# Side-chain replacements in a nanobody against nucleoid-associated protein AXE80_03660

The starting design is a 119-residue nanobody that sits against helices and loops of the nucleoid-associated protein AXE80_03660 from Wenyingzhuangia. All structures and binding effects here are computed, not measured.

Target sequence: MFGDMSKMMSQLQDAKKNVEEAKLRLNDILIESNSGNGLINITITASKQVKKIDVNENLLSDKEALEDYLILALNEAITKADKIQEQEMAIAAKKGMDFGL

Starting nanobody: EVQLVESGGGLVQAGGSLRLFCAASGFTSSISYDAWLRQAPGKRREWVALISYEGTAKYAKSVKDRFTISRDNAKNTVSLQMNSLKPEDTAIYFCAKIQIVNGGLQLSWGQGTQVTVSS

Backbone model:
Amino acid sequence: MFGDMSKMMSQLQDAKKNVEEAKLRLNDILIESNSGNGLINITITASKQVKKIDVNENLLSDKEALEDYLILALNEAITKADKIQEQEMAIAAKKGMDFGL
Amino acid sequence: EVQLVESGGGLVQAGGSLRLFCAASGFTSSISYDAWLRQAPGKRREWVALISYEGTAKYAKSVKDRFTISRDNAKNTVSLQMNSLKPEDTAIYFCAKIQIVNGGLQLSWGQGTQVTVSS
Repeated sequence: MFGDMSKMMSQLQDAKKNVEEAKLRLNDILIESNSGNGLINITITASKQVKKIDVNENLLSDKEALEDYLILALNEAITKADKIQEQEMAIAAKKGMDFGL
Repeated sequence: EVQLVESGGGLVQAGGSLRLFCAASGFTSSISYDAWLRQAPGKRREWVALISYEGTAKYAKSVKDRFTISRDNAKNTVSLQMNSLKPEDTAIYFCAKIQIVNGGLQLSWGQGTQVTVSS
């Protein structure tokens, strides 16, 4: 272990593989967000593919509120996806990087 | 990409101390490991210290309890405090950053800074 650069590089390659596999799994992780106390609900994947937008009928007569709440829900969903992606990548990398110093 | 620049190297008497700095510029990820490596004349490059994105530090046995790695995320810098220096610590010291970018791991190196410990 001490001074062994090739063992460290092997662990990095394992971590790289784990991260690549975790990236594929992001397509299966669903994230929900809402705005307007639930008047808009959005579902996306952790890979940021939008799956569903659910708009309460009460907003259909208020274009400005609809647009504002839609922006808020989308941005919240994207922020959540970024955080989950970061967490999943970190967990995957850590599994390969046991630098038993 | 990220560029790394080391500083703080120099000549010091045995038993003395030095602090190395590594400044990162360019794209940096919040999920990164930062490391110090060294290469003594005629020897292979060896790792010295590593700090995880969570802040957990690990050290090579030869420097444990003498060297301390730290990271300042606000300044995008990593440092290595080296105490009780020995002639055997004479080497070119390199910082490295391992980060997750685009769902992959990337390893980057600095150019190195010379540390010389006289007896």

Numbering is sequential along each chain, without an antibody scheme. CDR3 lies against target Leu12, Ala15, Lys16 and Met89, while CDR1 and CDR2 reach from target Glu86 to Leu101. The framework covers the target's N-terminal stretch.

## Design 1: E54D + I100V

CDR2 Glu54 forms a salt bridge with target Lys94, and CDR3 Ile100 rests on target Met89. How does predicted affinity respond to shortening both?

Result: It holds about steady, and the start remains the running best. The pose is uncertain, but keeping the acid and the branched hydrocarbon may be enough.

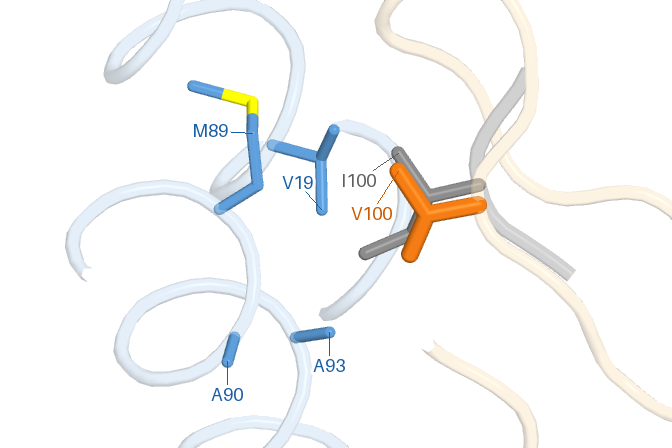
I100V near target Val19, Met89, Ala90 and Ala93, with the old side chain gray, the new one orange and target residues blue. Only one of the repeated predictions is pictured each time, with dashes for its possible hydrogen bonds; the text counts only contacts that most of the models share.

## Design 2: K58I

CDR2 Lys58 leans on the target's last residue, Leu101. Does isoleucine improve predicted binding over the running best?

Result: No, predicted binding declines. No reliable pose emerges, though lysine's reach or charge may suit the target's tail.

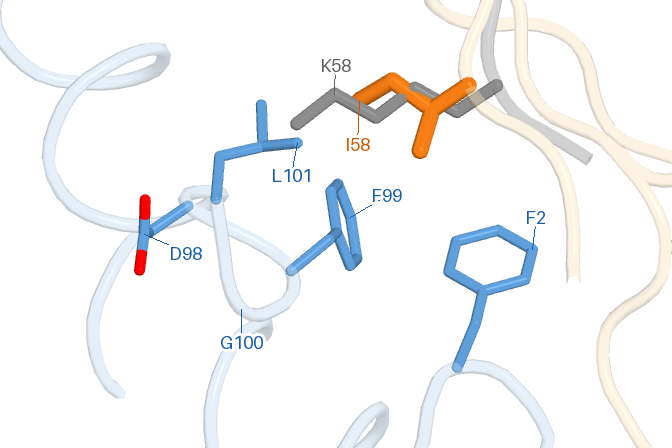
K58I beside target Phe2, Asp98, Phe99 and Leu101.

## Design 3: K58A + N102S

Binder Lys58 touches target Leu101, and CDR3 Asn102 makes a backbone hydrogen bond to target Lys23. How do smaller side chains alter the modelled interaction?

Result: It is diminished. The geometry is unresolved, but alanine may be too short to reach target Leu101.

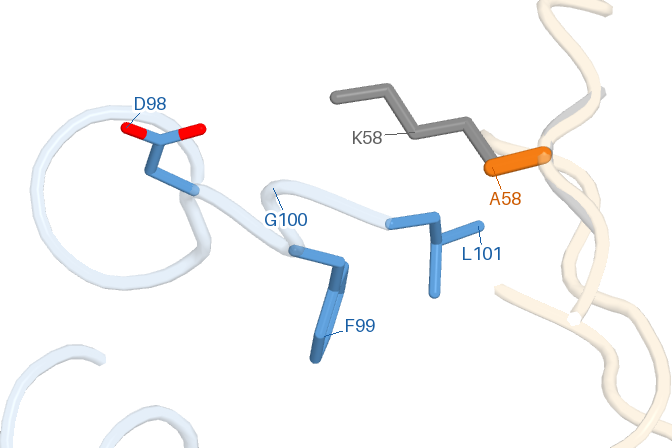
K58A, laid onto the earlier design's pose, near target Phe99 and Leu101.

## Design 4: K58M + I98L

Binder Lys58 meets target Leu101, while CDR3 Ile98 meets target Leu12. Is this pair predicted to be beneficial, detrimental or neutral?

Result: Detrimental, with no dependable pose. Methionine keeps much of lysine's length, which hints that charge matters, although I98L could also be responsible.

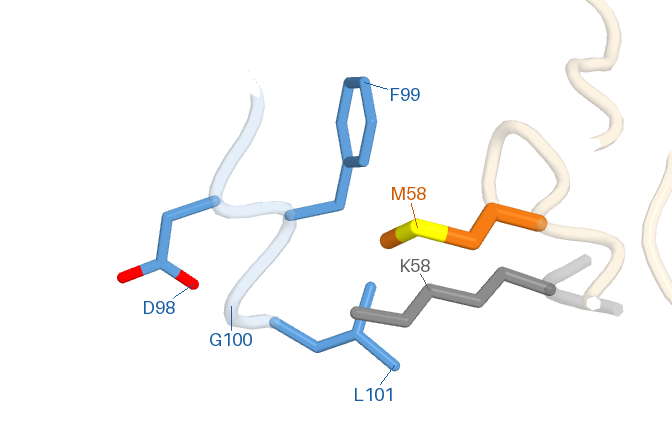
K58M beside target Asp98, Phe99 and Leu101.

## Design 5: G103L + L105T

In CDR3, Gly103 grazes target Val19, Glu20, Lys23 and Met89, and Leu105 lies on target Ala15 and Lys16. Is the predicted binder stronger, weaker or unchanged?

Result: Weaker. Its placement is too uncertain for contacts to explain the loss.

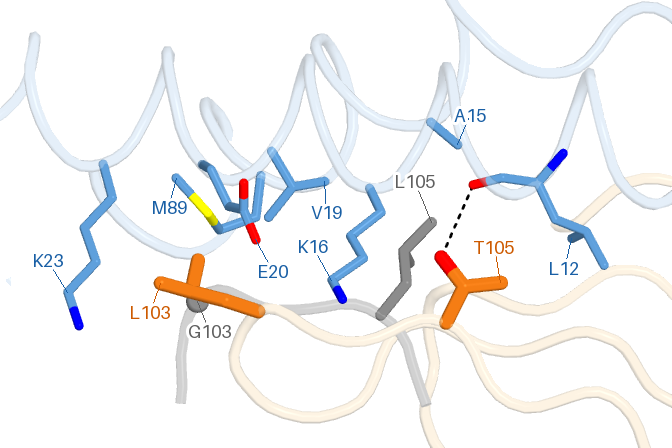
G103L + L105T near target Ala15, Lys16, Val19, Lys23 and Met89.

## Design 6: K58S + N102D

Binder Lys58 contacts target Leu101, and binder Asn102 has its backbone bond to target Lys23. What happens to predicted affinity with serine and aspartate?

Result: It falls, and the pose is unclear. Every design lacking Lys58 so far fares worse, suggesting a shared cause.

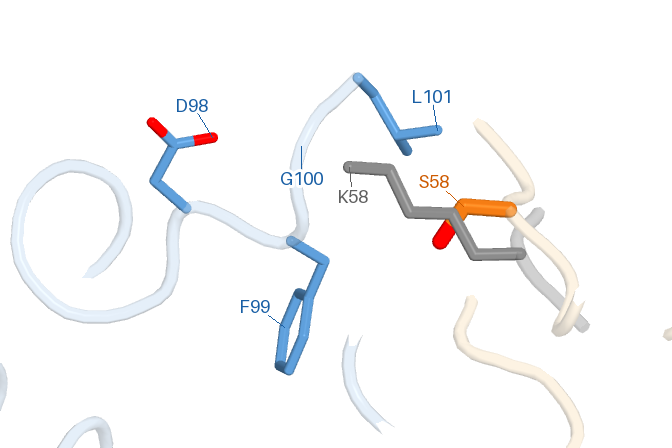
K58S beside target Asp98, Phe99 and Leu101.

## Design 7: L107F

CDR3 Leu107 only brushes target Met9. Does an aromatic ring improve predicted binding?

Result: No, it is roughly on a par. Phe107 reaches target Leu12, but framework Glu46 loses contact with target Gly3, perhaps offsetting the gain.

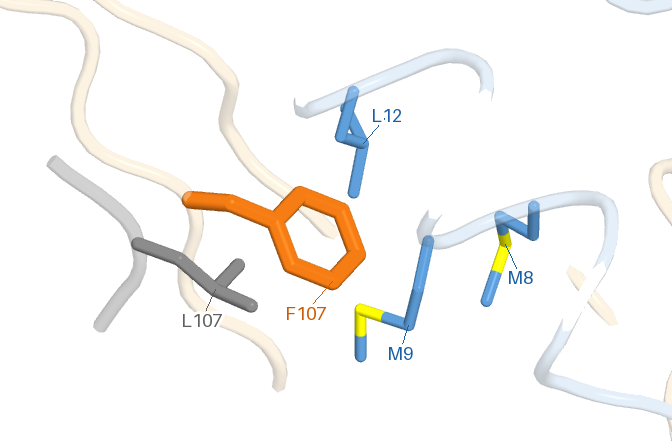
L107F among target Met8, Met9 and Leu12.

## Design 8: Y59I + G103E

CDR2 Tyr59 skims target Leu101, and binder Gly103 lightly meets target Val19, Glu20, Lys23 and Met89. How do these replacements affect the modelled interaction?

Result: They leave it essentially unaltered, so the start is still the running best. No pose is trustworthy, but both original residues may have little contact to lose.

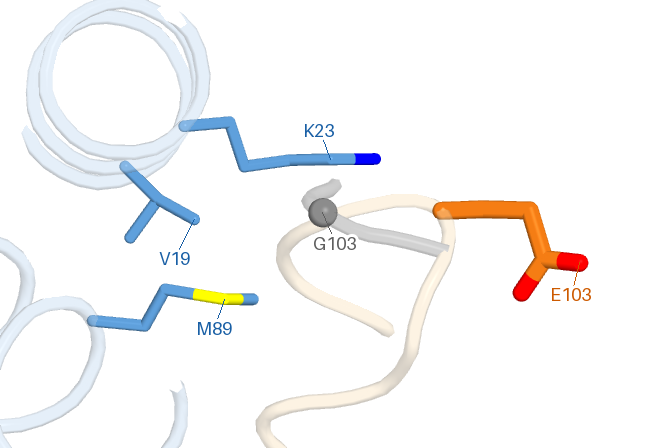
G103E near target Val19, Lys23 and Met89.

## Design 9: G103L

Binder Gly103 has no side chain to offer nearby target Lys23 and Met89. Is leucine alone predicted to be beneficial, detrimental or neutral?

Result: Strongly beneficial, and this becomes the running best. Leu103 nestles among target Lys23, Leu26, Gln85 and Met89, although framework Trp109 loses target Met5. The gain probably comes from burying nonpolar surface between the helices. This points to L105T as the liability in design 5.

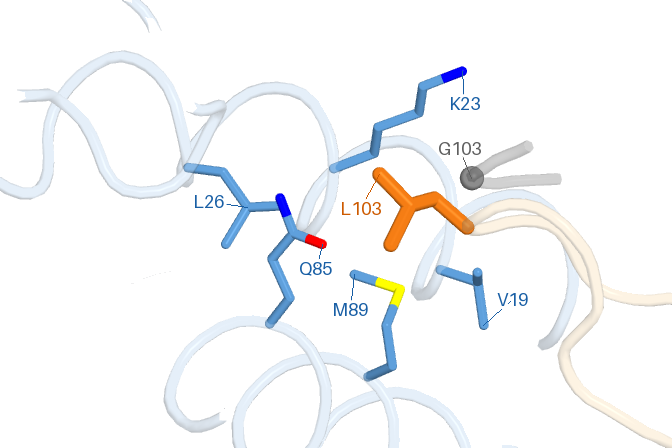
G103L among target Lys23, Leu26, Gln85 and Met89.

## Design 10: Y53M + I100F

In the running best, CDR2 Tyr53 rests on target Ala90, and binder Ile100 sits among target Val19, Met89 and Ala93. Do these replacements give a stronger, weaker or unchanged predicted binder?

Result: A far weaker one, without a credible pose. Phenylalanine may crowd a snug site, though losing the tyrosine ring could contribute.

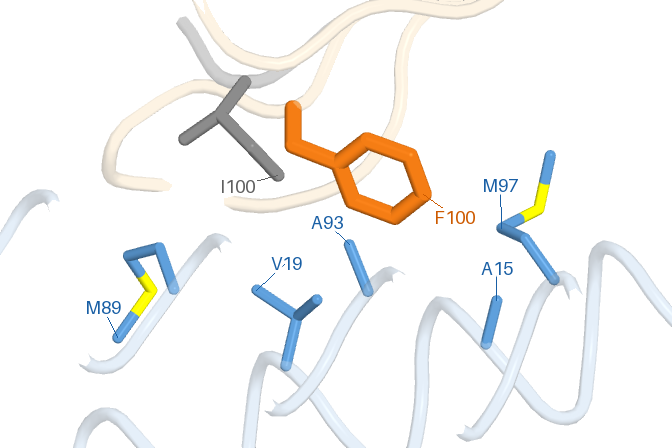
I100F near target Val19, Met89 and Ala93.

## Design 11: Y53F

Binder Tyr53 lies against target Ala90. How does removing its hydroxyl change predicted affinity?

Result: It stays about level, and Tyr53 is retained. Phe53 touches target Ala90 and Lys94, so the hydroxyl appears dispensable.

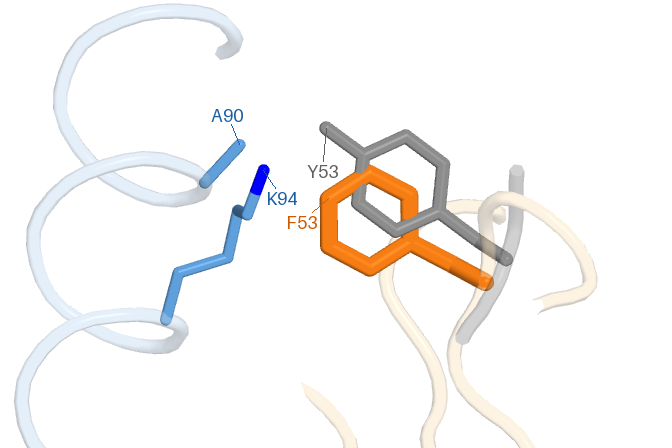
Y53F beside target Ala90 and Lys94.

## Design 12: Y33W + G104E

CDR1 Tyr33 contacts target Met97, while CDR3 Gly104 just reaches target Val19. Is predicted binding better than in the running best?

Result: Yes, it improves, and both replacements carry forward. Trp33 spans target Ala93, Lys94 and Met97, whereas Glu104 only grazes target Val19 and Lys23. In the framework, Arg45 meets target Met5, and Trp47 gains packing and a backbone hydrogen bond with target Gly3. The broader ring plausibly helps, but neither replacement is tested alone.

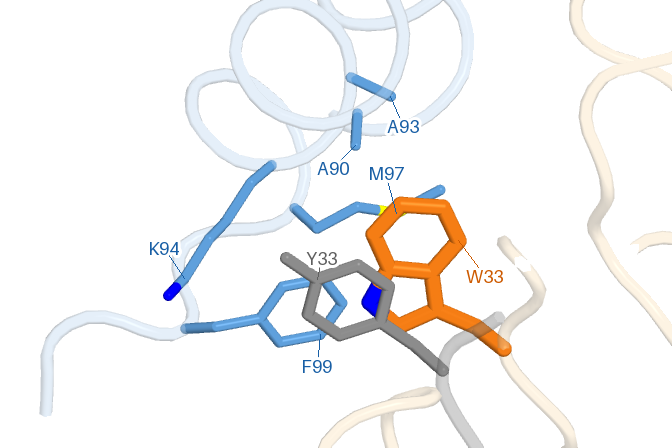
Y33W near target Ala93, Lys94 and Met97.

## Design 13: W33I + L103T

Binder Trp33 covers target Ala93, Lys94 and Met97, and binder Leu103 fits among target Lys23, Leu26, Gln85 and Met89. What do these replacements do to the modelled interaction?

Result: It is greatly diminished. The pose is unsettled, but shrinking both side chains probably leaves two patches poorly covered.

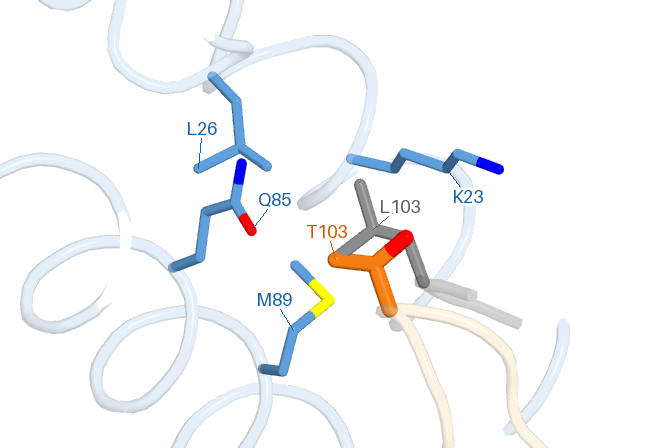
L103T near target Lys23, Leu26, Gln85 and Met89.

## Design 14: L50W + L103Q

CDR2 Leu50 touches target Phe2 and Phe99, while binder Leu103 bridges target Lys23, Leu26, Gln85 and Met89. Which label fits the prediction: beneficial, detrimental or neutral?

Result: Detrimental. Trp50 keeps target Phe99 but loses Phe2. Gln103 hydrogen-bonds to target Gln85 but gives up Leu26. The new bond apparently cannot repay the lost nonpolar contacts.

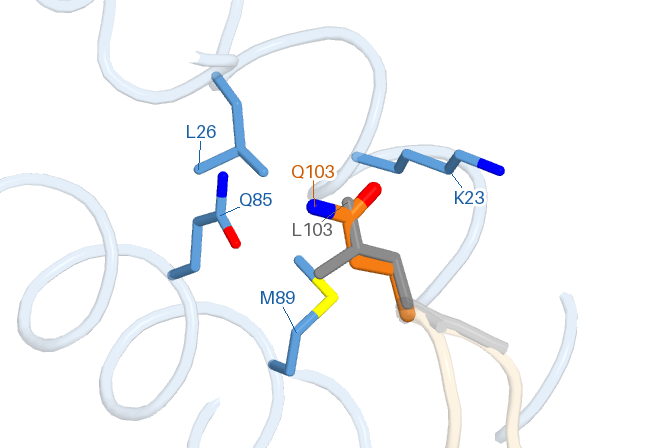
L103Q among target Lys23, Leu26, Gln85 and Met89.

## Design 15: W33M + I98E

Binder Trp33 lies across target Ala93, Lys94 and Met97, and binder Ile98 touches target Leu12 and Met97. Should we expect a stronger binder, a weaker one or no change?

Result: A much weaker binder is predicted. Both new side chains keep only target Met97. Framework Trp47 trades target Gly3 for Leu101, and binder Ile100 gains target Ala93. Reduced coverage and a charge in nonpolar surroundings are both plausible costs.

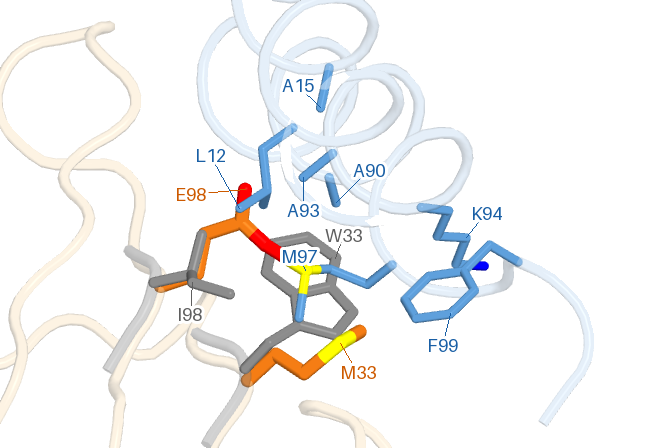
W33M + I98E near target Leu12, Ala93, Lys94 and Met97.

## Design 16: E54L + I98V

Binder Glu54 pairs with target Lys94, and binder Ile98 contacts target Leu12 and Met97. Which way does predicted affinity move?

Result: It hardly moves, and the running best stands. Val98 keeps both contacts, while Leu54 merely brushes target Lys94, suggesting that the salt bridge adds little.

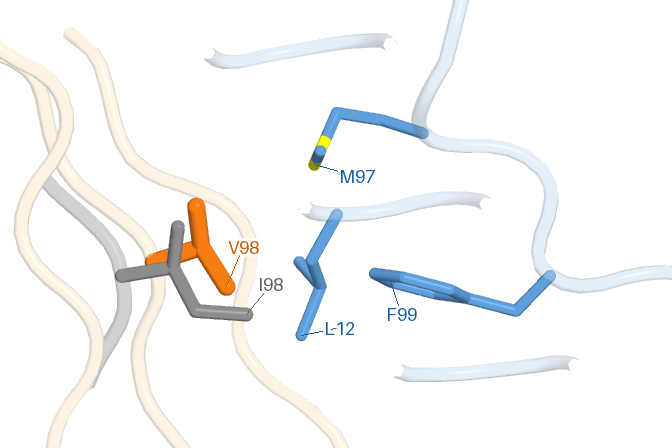
I98V among target Leu12, Met97 and Phe99.

## Design 17: I100V + L107V

Binder Ile100 rests on target Met89, and binder Leu107 skims target Met9 and Leu12. Do two valines improve predicted binding?

Result: Yes, and this becomes the running best. Val100 keeps target Met89, and Val107 settles onto target Leu12. Binder Ile31 gains target Met89, binder Arg45 shifts from target Met5 to Met8, and binder Trp47 exchanges target Gly3 for a hydrogen bond to Gln11. Smaller side chains may allow closer seating, though their separate effects are unknown.

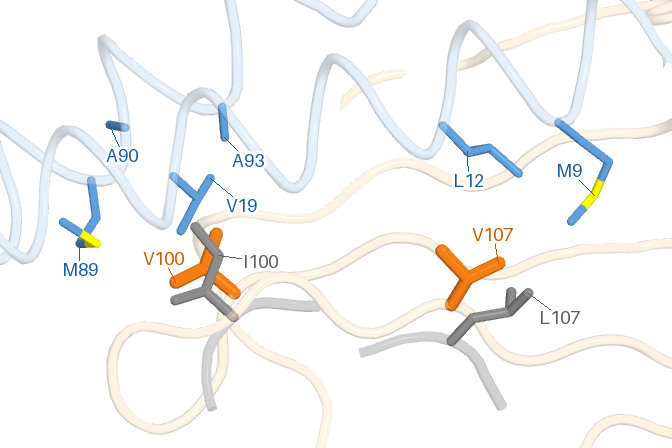
I100V + L107V near target Met9, Leu12, Val19 and Met89.

## What the target wants from a binder

Design 17 is the best overall, carrying Y33W + I100V + G103L + G104E + L107V. It has a confidently modelled interface and far better predicted binding than the start.

Final nanobody: EVQLVESGGGLVQAGGSLRLFCAASGFTSSISWDAWLRQAPGKRREWVALISYEGTAKYAKSVKDRFTISRDNAKNTVSLQMNSLKPEDTAIYFCAKIQVVNLELQVSWGQGTQVTVSS

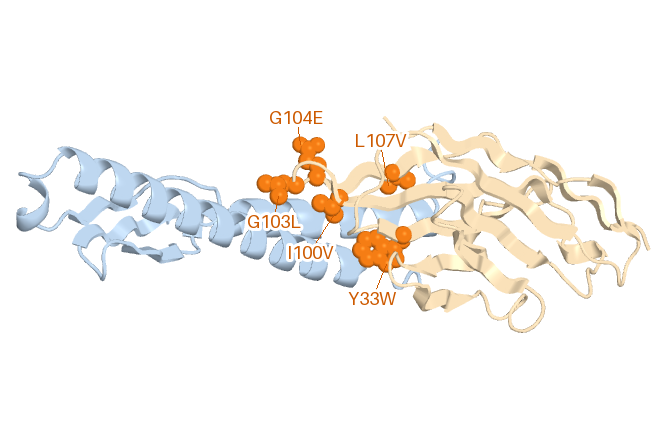
The final complex, with the target pale blue, the binder pale orange and side chains that differ from the start as orange spheres.

The predictions favor a mostly nonpolar interface with well-matched side-chain sizes. The clearest preference is leucine at binder position 103, between target Lys23, Leu26, Gln85 and Met89. Paired replacements suggest tryptophan at 33 over target Ala93 to Met97, isoleucine or valine at 98 against target Leu12, and leucine at 105 along target Ala15 to Val19. Valines at 100 and 107 are favored together.

The predictions also favor keeping binder Lys58 beside target Leu101. Binder Leu50 covers target Met97 and Phe99, and framework Trp47 and Trp109 cover target Met8 and Leu12. The binder's Tyr53 hydroxyl and Glu54 salt bridge appear optional.

The predictions disfavor replacing Lys58. With less certainty, since the replacements come in pairs, they also warn against smaller side chains at 33, bulky rings at 50 or 100, a charge at 98, and polar substitutes for the leucines at 103 and 105.